The target was the RteC protein from Prevotellaceae, possibly a single domain of it.

Target sequence: MSNKRDLKRTINYICSDLFAECIAASLYSGEPDQENVKALLASILNIHTNYICRISHPEPGVEKKLYFKNLIKNFNKDVSEVIDQINAMQ

Starting nanobody, numbered sequentially along the chain: QVQLQESGGGLVQAGGSLRLSCAASGRTSSPYLMGWFRQAPGKEREFVAAISLVGIDTKYVDSVKGRFTISRDNSKNTVYLEMNSLKPEDTAVYYCGAPRSILIDEDELRKSAYWGQGTQVTVSS

All structures and effects on binding here were computed from models of the interface, and none was measured.

## Mutant 1

The Y32W/D57G/I102D/I104Y mutant was predicted to bind far less tightly than the starting nanobody, and could not be placed reliably. Binder Y32 had hydrogen-bonded to target D17, while I102 lay against target I14, N76 and V79. Putting a charge on that largely nonpolar patch may have outweighed any relief from removing binder D57, which sat near the like-charged target D6.

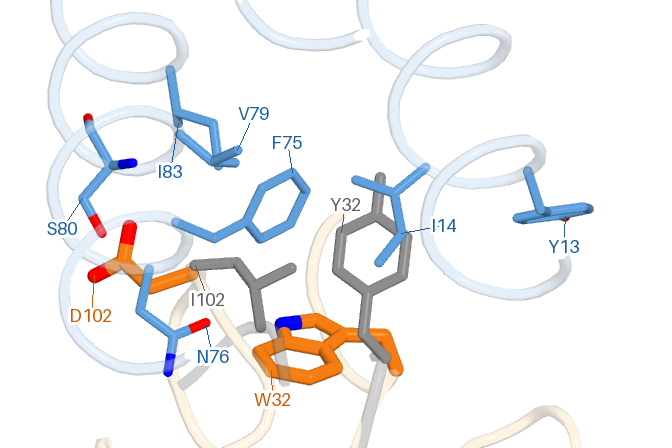
I102D and Y32W on the earlier pose near target I14, N76 and V79, with old side chains gray, new ones orange and target residues blue. Dashes in these pictures mark polar contacts in a single prediction; some don't hold up in repeat predictions, and the text doesn't count them.

## Mutant 2

With G55K/T58V/S101T/L103Y, predicted binding worsened sharply, and no dependable pose emerged. Only L103, in the binder's CDR3, had been substantially engaged, nestling among target L7, T10, I11, I72 and F75. Tyrosine may have been too bulky and polar there.

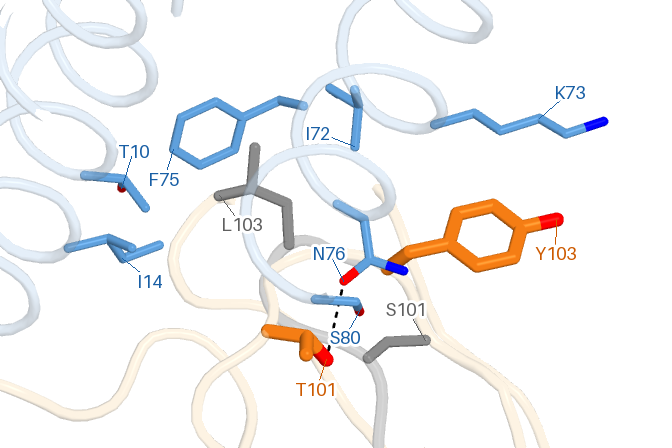
L103Y and S101T beside target T10, I72, F75 and N76.

## Mutant 3

Introducing D57G/L103V/D107Q brought a steep decline in predicted binding and left the placement uncertain. Valine shortened the binder's reach into the hydrophobic patch, and glutamine removed the charge that D107 had paired with target K69 and K73. Either could have contributed.

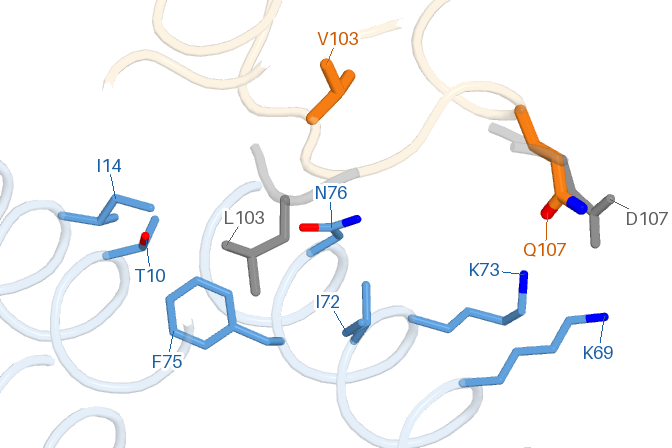
L103V and D107Q on the earlier pose near target K69, K73 and F75.

## Mutant 4

Y32F/V54W/I102L/E108H, also built from the starting nanobody, was a much weaker binder in the model, with no trustworthy pose. Phenylalanine lacked the hydroxyl available for bonding to target D17, and tryptophan added considerable bulk where binder V54 had met target Y13.

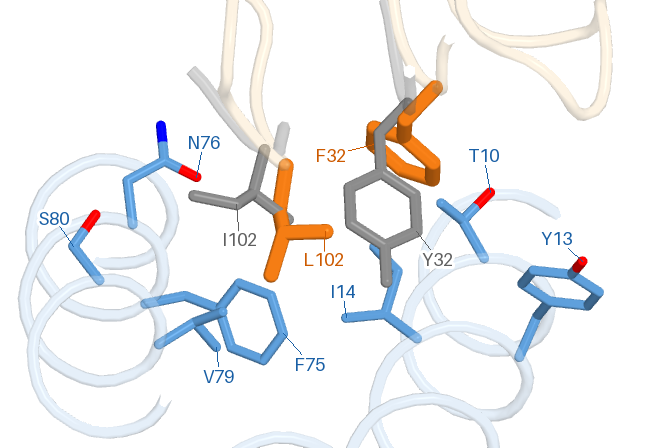
I102L and Y32F on the earlier pose near target Y13, I14 and V79.

## Mutant 5

I counted L33A/V54H as a gain in predicted binding, and it became the current lead. In CDR2, binder V54 had rested on target Y13; histidine kept that contact, reached I14 and hydrogen-bonded to D17, while binder Y32 let go of both. A ring that can pack and donate a hydrogen bond plausibly suited this mixed surface. Binder position 33 had no lasting contact before or after, though an indirect effect remained possible.

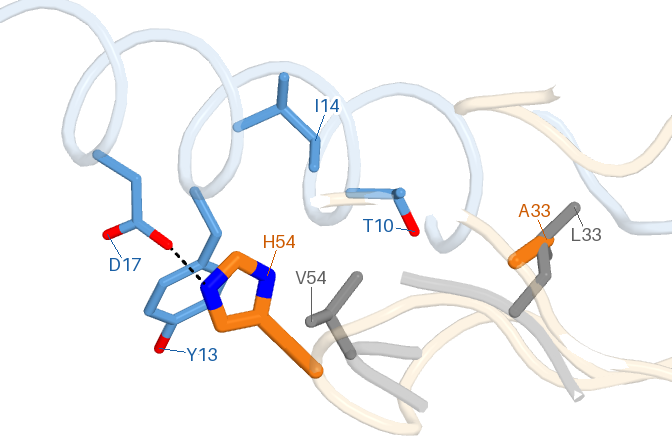
V54H and L33A with target Y13, I14 and D17.

## Mutant 6

The complex with S52R/L53V/H54Y/I56L was predicted to be far weaker than with the current lead, and its geometry was unresolved. This reshaped much of CDR2, where L53 had touched target I14, H54 had bonded to D17, and I56 had lain along D6, R9 and Y13. The larger residues at 52 and 54 may have crowded the loop.

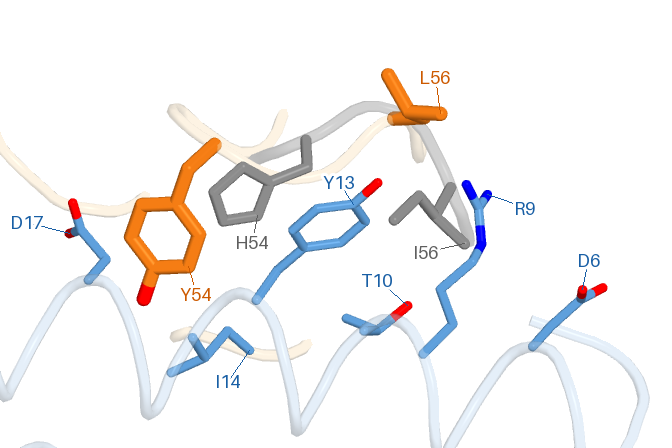
H54Y and I56L near target D6, R9, Y13 and D17.

## Mutant 7

Under H54L/D57N, modelled binding fell steeply, leaving no credible pose. Leucine could not replace histidine's hydrogen bond to target D17, and asparagine may have disturbed the one between binder D57 and target S2.

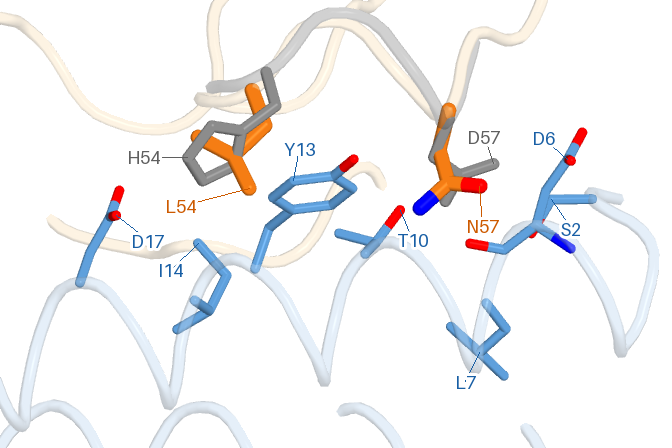
H54L and D57N on the earlier pose near target S2, Y13 and D17.

## Mutant 8

Introducing P99A/S101V/K111G improved predicted binding, and all three substitutions were carried forward. Binder positions 99 and 111 made no persistent contact, and 101 only grazed target N76, before and after. Their neighbours changed instead: binder R100 gained a hydrogen bond to target S80 and contact with I83, and I102 traded packing on target N76 for F75. The benefit may have come from CDR3 settling differently.

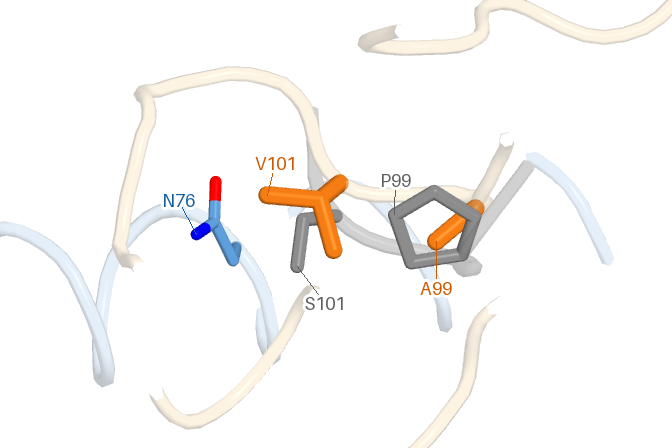
S101V and P99A with target N76.

## Mutant 9

P31I/S52G/G55F/I102V, made from the current lead, was the stronger binder in the prediction and replaced it. The pose moved. Binder position 55, previously out of contact, now laid a phenyl ring across target I14, D17 and L18, plausibly covering more nonpolar surface. Binder V102 kept target I14, V79 and the backbone hydrogen bond to N76, exchanging F75 for I83. I31 lost proline's contacts with target I14 and I83, and G52 stayed clear.

In this arrangement, binder H54 left target Y13 and D17 for E21 and I83, and Y32 met target S80 and I83 and hydrogen-bonded to D84. No single substitution could be credited.

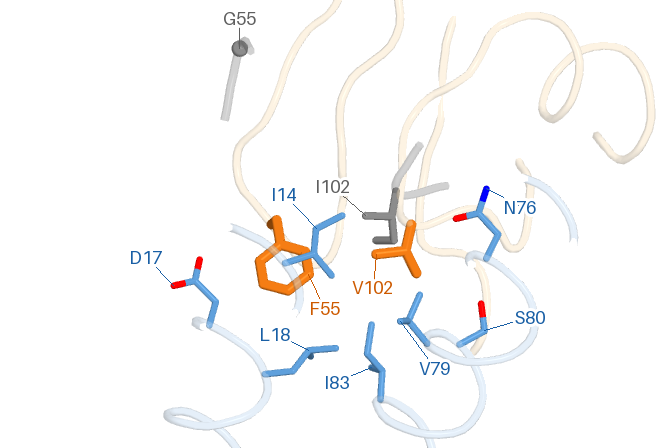
I102V and G55F among target I14, D17, L18, V79 and I83.

## Mutant 10

I judged Y32Q/F55G a loss for predicted binding. Neither new binder residue held a contact, so the rings' interactions with target S80, I83 and D84 and with I14, D17 and L18 disappeared. The binder shifted, and H54 returned from target E21 to Y13, suggesting that one or both rings supported the newer pose.

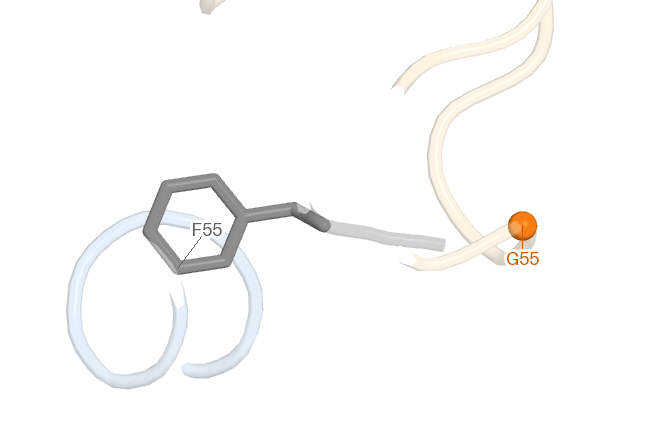
F55G, with the old binder laid onto the new pose and no target residue close enough to draw.

## Mutant 11

The F55Y/R100V/L103D mutant was expected to bind much less tightly than the current lead, and found no reliable position. Valine could not reproduce binder R100's salt bridges to target E81 and D84. Aspartate put a charge where L103 had met target L7, T10, I14 and F75, probably a costly place to bury one.

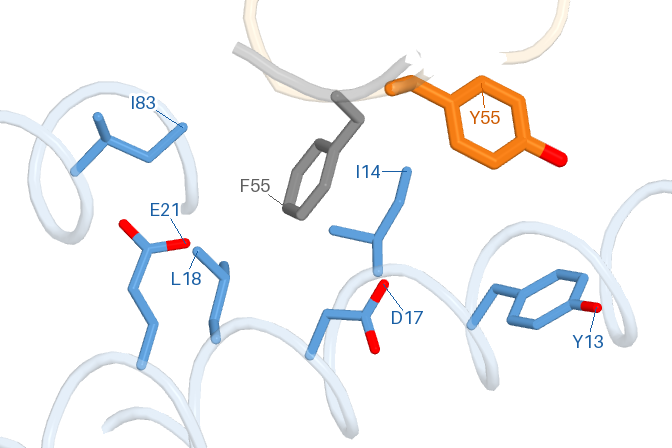
F55Y on the earlier pose near target I14, D17 and L18.

## Mutant 12

Predicted binding with Y32F/F55Y/R100K dropped greatly, although each substitution was conservative. Binder F32 retained target I83 but lost S80 and the hydrogen bond to D84. Y55 lay on target T10 and I14, away from D17 and L18, and K100 bridged to target D84 but not E81. The pose shifted and binder H54 lost target E21. The hydroxyl positions and arginine's broad charged group may all have mattered.

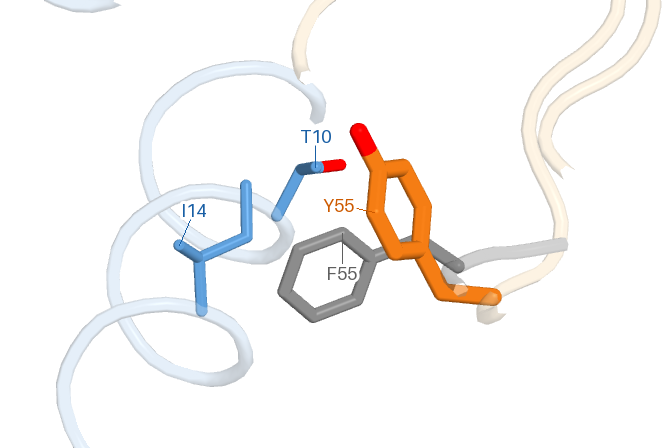
F55Y by target T10 and I14, with the old binder laid onto the new pose.

## Mutant 13

Introducing S30D/Y32L/V101L/L103I gave a decline in predicted binding. Binder L32 touched only target I83, without tyrosine's bond to D84. I103 preserved most of leucine's contacts but swapped target L7 for I72, and binder R100 lost its bridge to target E81. Positions 30 and 101 contributed little direct contact. Keeping the hydrophobic core engaged may have limited the damage.

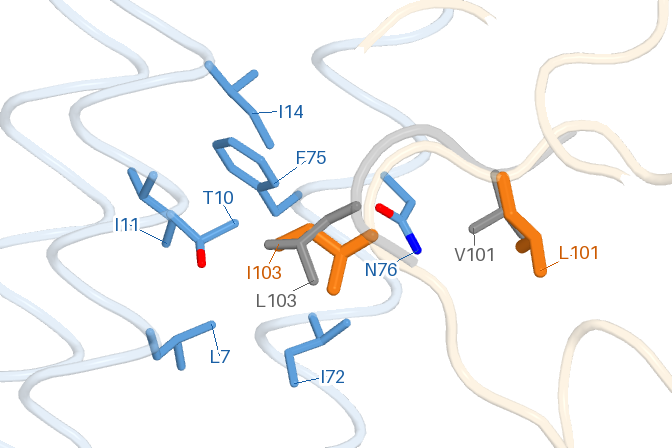
L103I and V101L near target L7, I14, I72 and F75.

## Mutant 14

Built on the current lead, S30T/R100M/V101L/D105N was by far the weaker binder in the model. Binder M100 still lay against target S80 but could not form salt bridges, and N105 only brushed target I72, where aspartate had packed. L101 gained contact with target N76, but the pose moved, and binder Y32 and H54 lost their hydrogen bonds to target D84 and E21. Extra packing apparently did not replace the polar contacts.

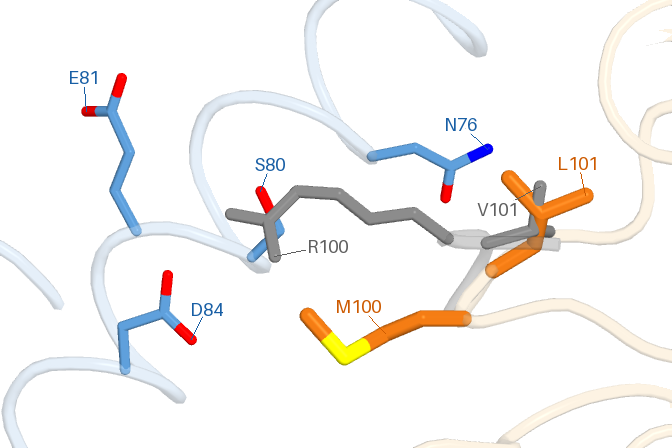
R100M and V101L with target N76, S80, E81 and D84.

## Mutant 15

I rated R100Y/V101T/V102S/L103H a heavy loss in predicted binding, with no convincing pose. Binder position 100 lost its charge, and polar side chains replaced V102 and L103, which had covered target L7, I14, F75, V79 and I83. That surface probably offered them little compensation for shedding water.

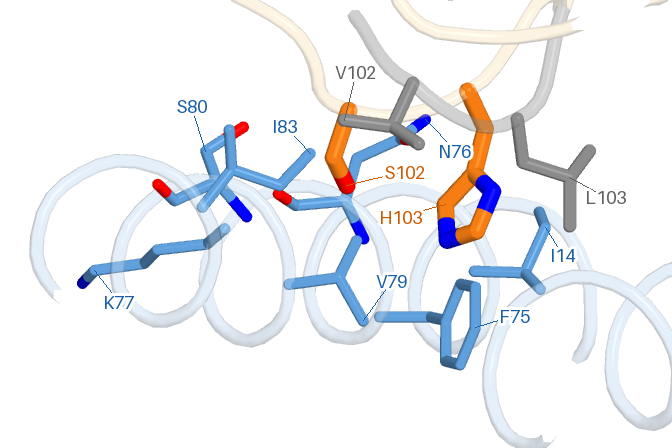
L103H and V102S on the earlier pose near target I14, F75, V79 and I83.

## Mutant 16

The complex with Y32M/R100H/V101S/L103H was computed to be much less stable than with the current lead, and its arrangement was uncertain. Binder V102 was retained this time, but both partners of target D84, Y32 and R100, were replaced, and histidine again faced the nonpolar site around target F75.

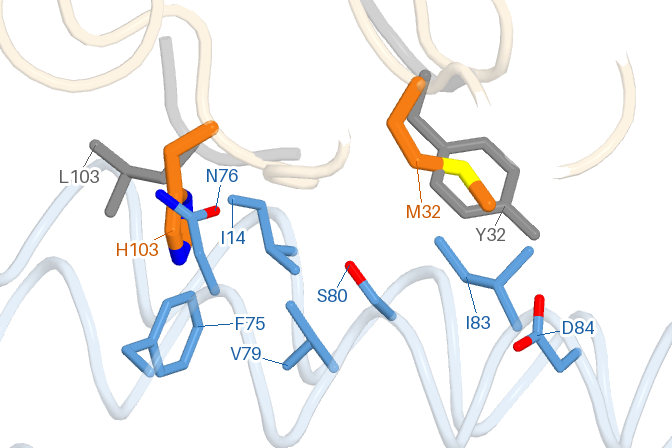
L103H and Y32M on the earlier pose near target F75, I83 and D84.

## Mutant 17

With S30A/D105G, predicted binding deteriorated severely, and the binder could not be positioned reliably. Binder S30 had only skimmed target D84, and D105 had packed on target I72. Such modest contacts did not explain the size of the loss; glycine may have loosened CDR3.

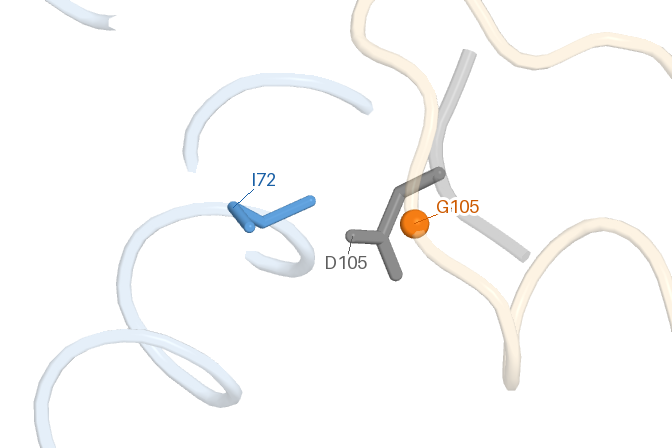
D105G beside target I72.

## Mutant 18

Introducing Y32W/H54S/L103H produced a large fall in predicted binding and no secure pose. Binder R100 remained, but tryptophan altered the ring that bonded to target D84, serine was probably too short to span target E21 and I83, and position 103 again became polar.

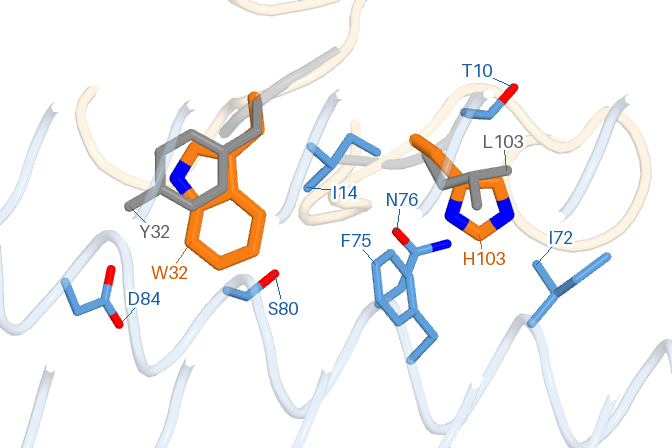
L103H and Y32W on the earlier pose near target I14, F75, S80 and D84.

## Mutant 19

R100A/L103V, derived from the current lead, was predicted to be a far weaker binder. Binder A100 lost all of arginine's contacts. V103 kept target F75 and the backbone bond to N76 and picked up I72, but no longer reached L7, T10 or I14. The pose shifted, Y32 lost target S80 and D84, and a new salt bridge from binder D105 to target K69 did not make up the difference.

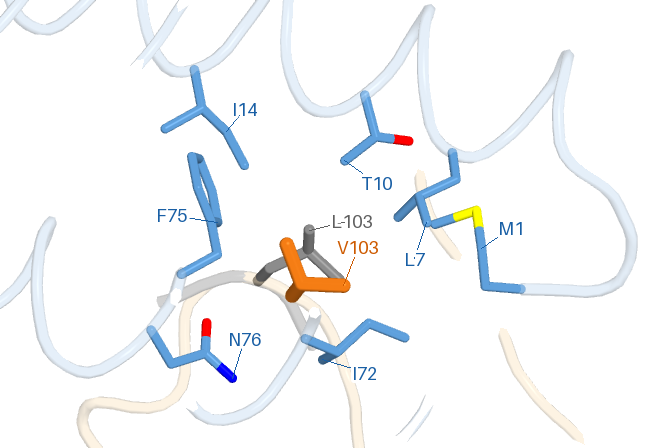
L103V near target L7, T10, I14, I72 and F75.

## What the predictions favor

The best design was mutant 9, carrying P31I/L33A/S52G/V54H/G55F/P99A/S101V/I102V/K111G. It had a confidently modelled interface and was predicted to bind far better than the starting nanobody.

Final sequence: QVQLQESGGGLVQAGGSLRLSCAASGRTSSIYAMGWFRQAPGKEREFVAAIGLHFIDTKYVDSVKGRFTISRDNSKNTVYLEMNSLKPEDTAVYYCGAARVVLIDEDELRGSAYWGQGTQVTVSS

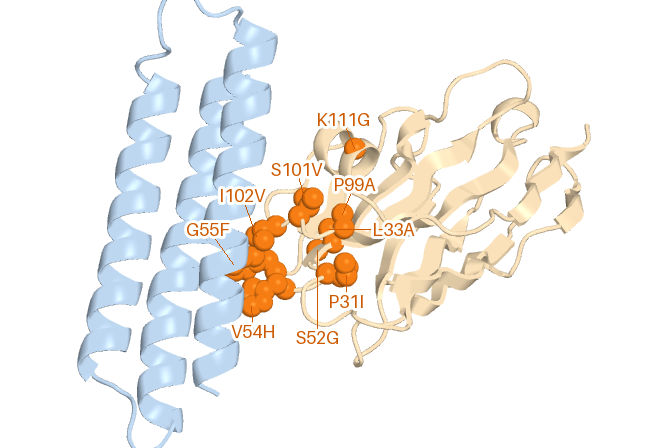
The final complex, with the target pale blue, the binder pale orange and side chains that differ from the start as orange spheres.

The predictions favor nonpolar side chains over the target's helical patch of L7, I14, L18, F75, V79 and I83. That means leucine at binder 103, a compact branched residue at 102, and phenylalanine at 55, with the backbone at 102 and 103 hydrogen-bonding to target N76. At the acidic rim, they favor arginine at binder 100 for target E81 and D84, tyrosine at 32 for D84, and histidine at 54 for E21. Binder D105 and E108 add packing on target I72 and K73.

They disfavor polar or charged side chains at binder 102 and 103, shortening 103, adding a hydroxyl at 55, and replacing Y32, R100 or D105 in the final design, even conservatively. Because every mutant combined substitutions, these preferences are inferred from recurring patterns and were never isolated.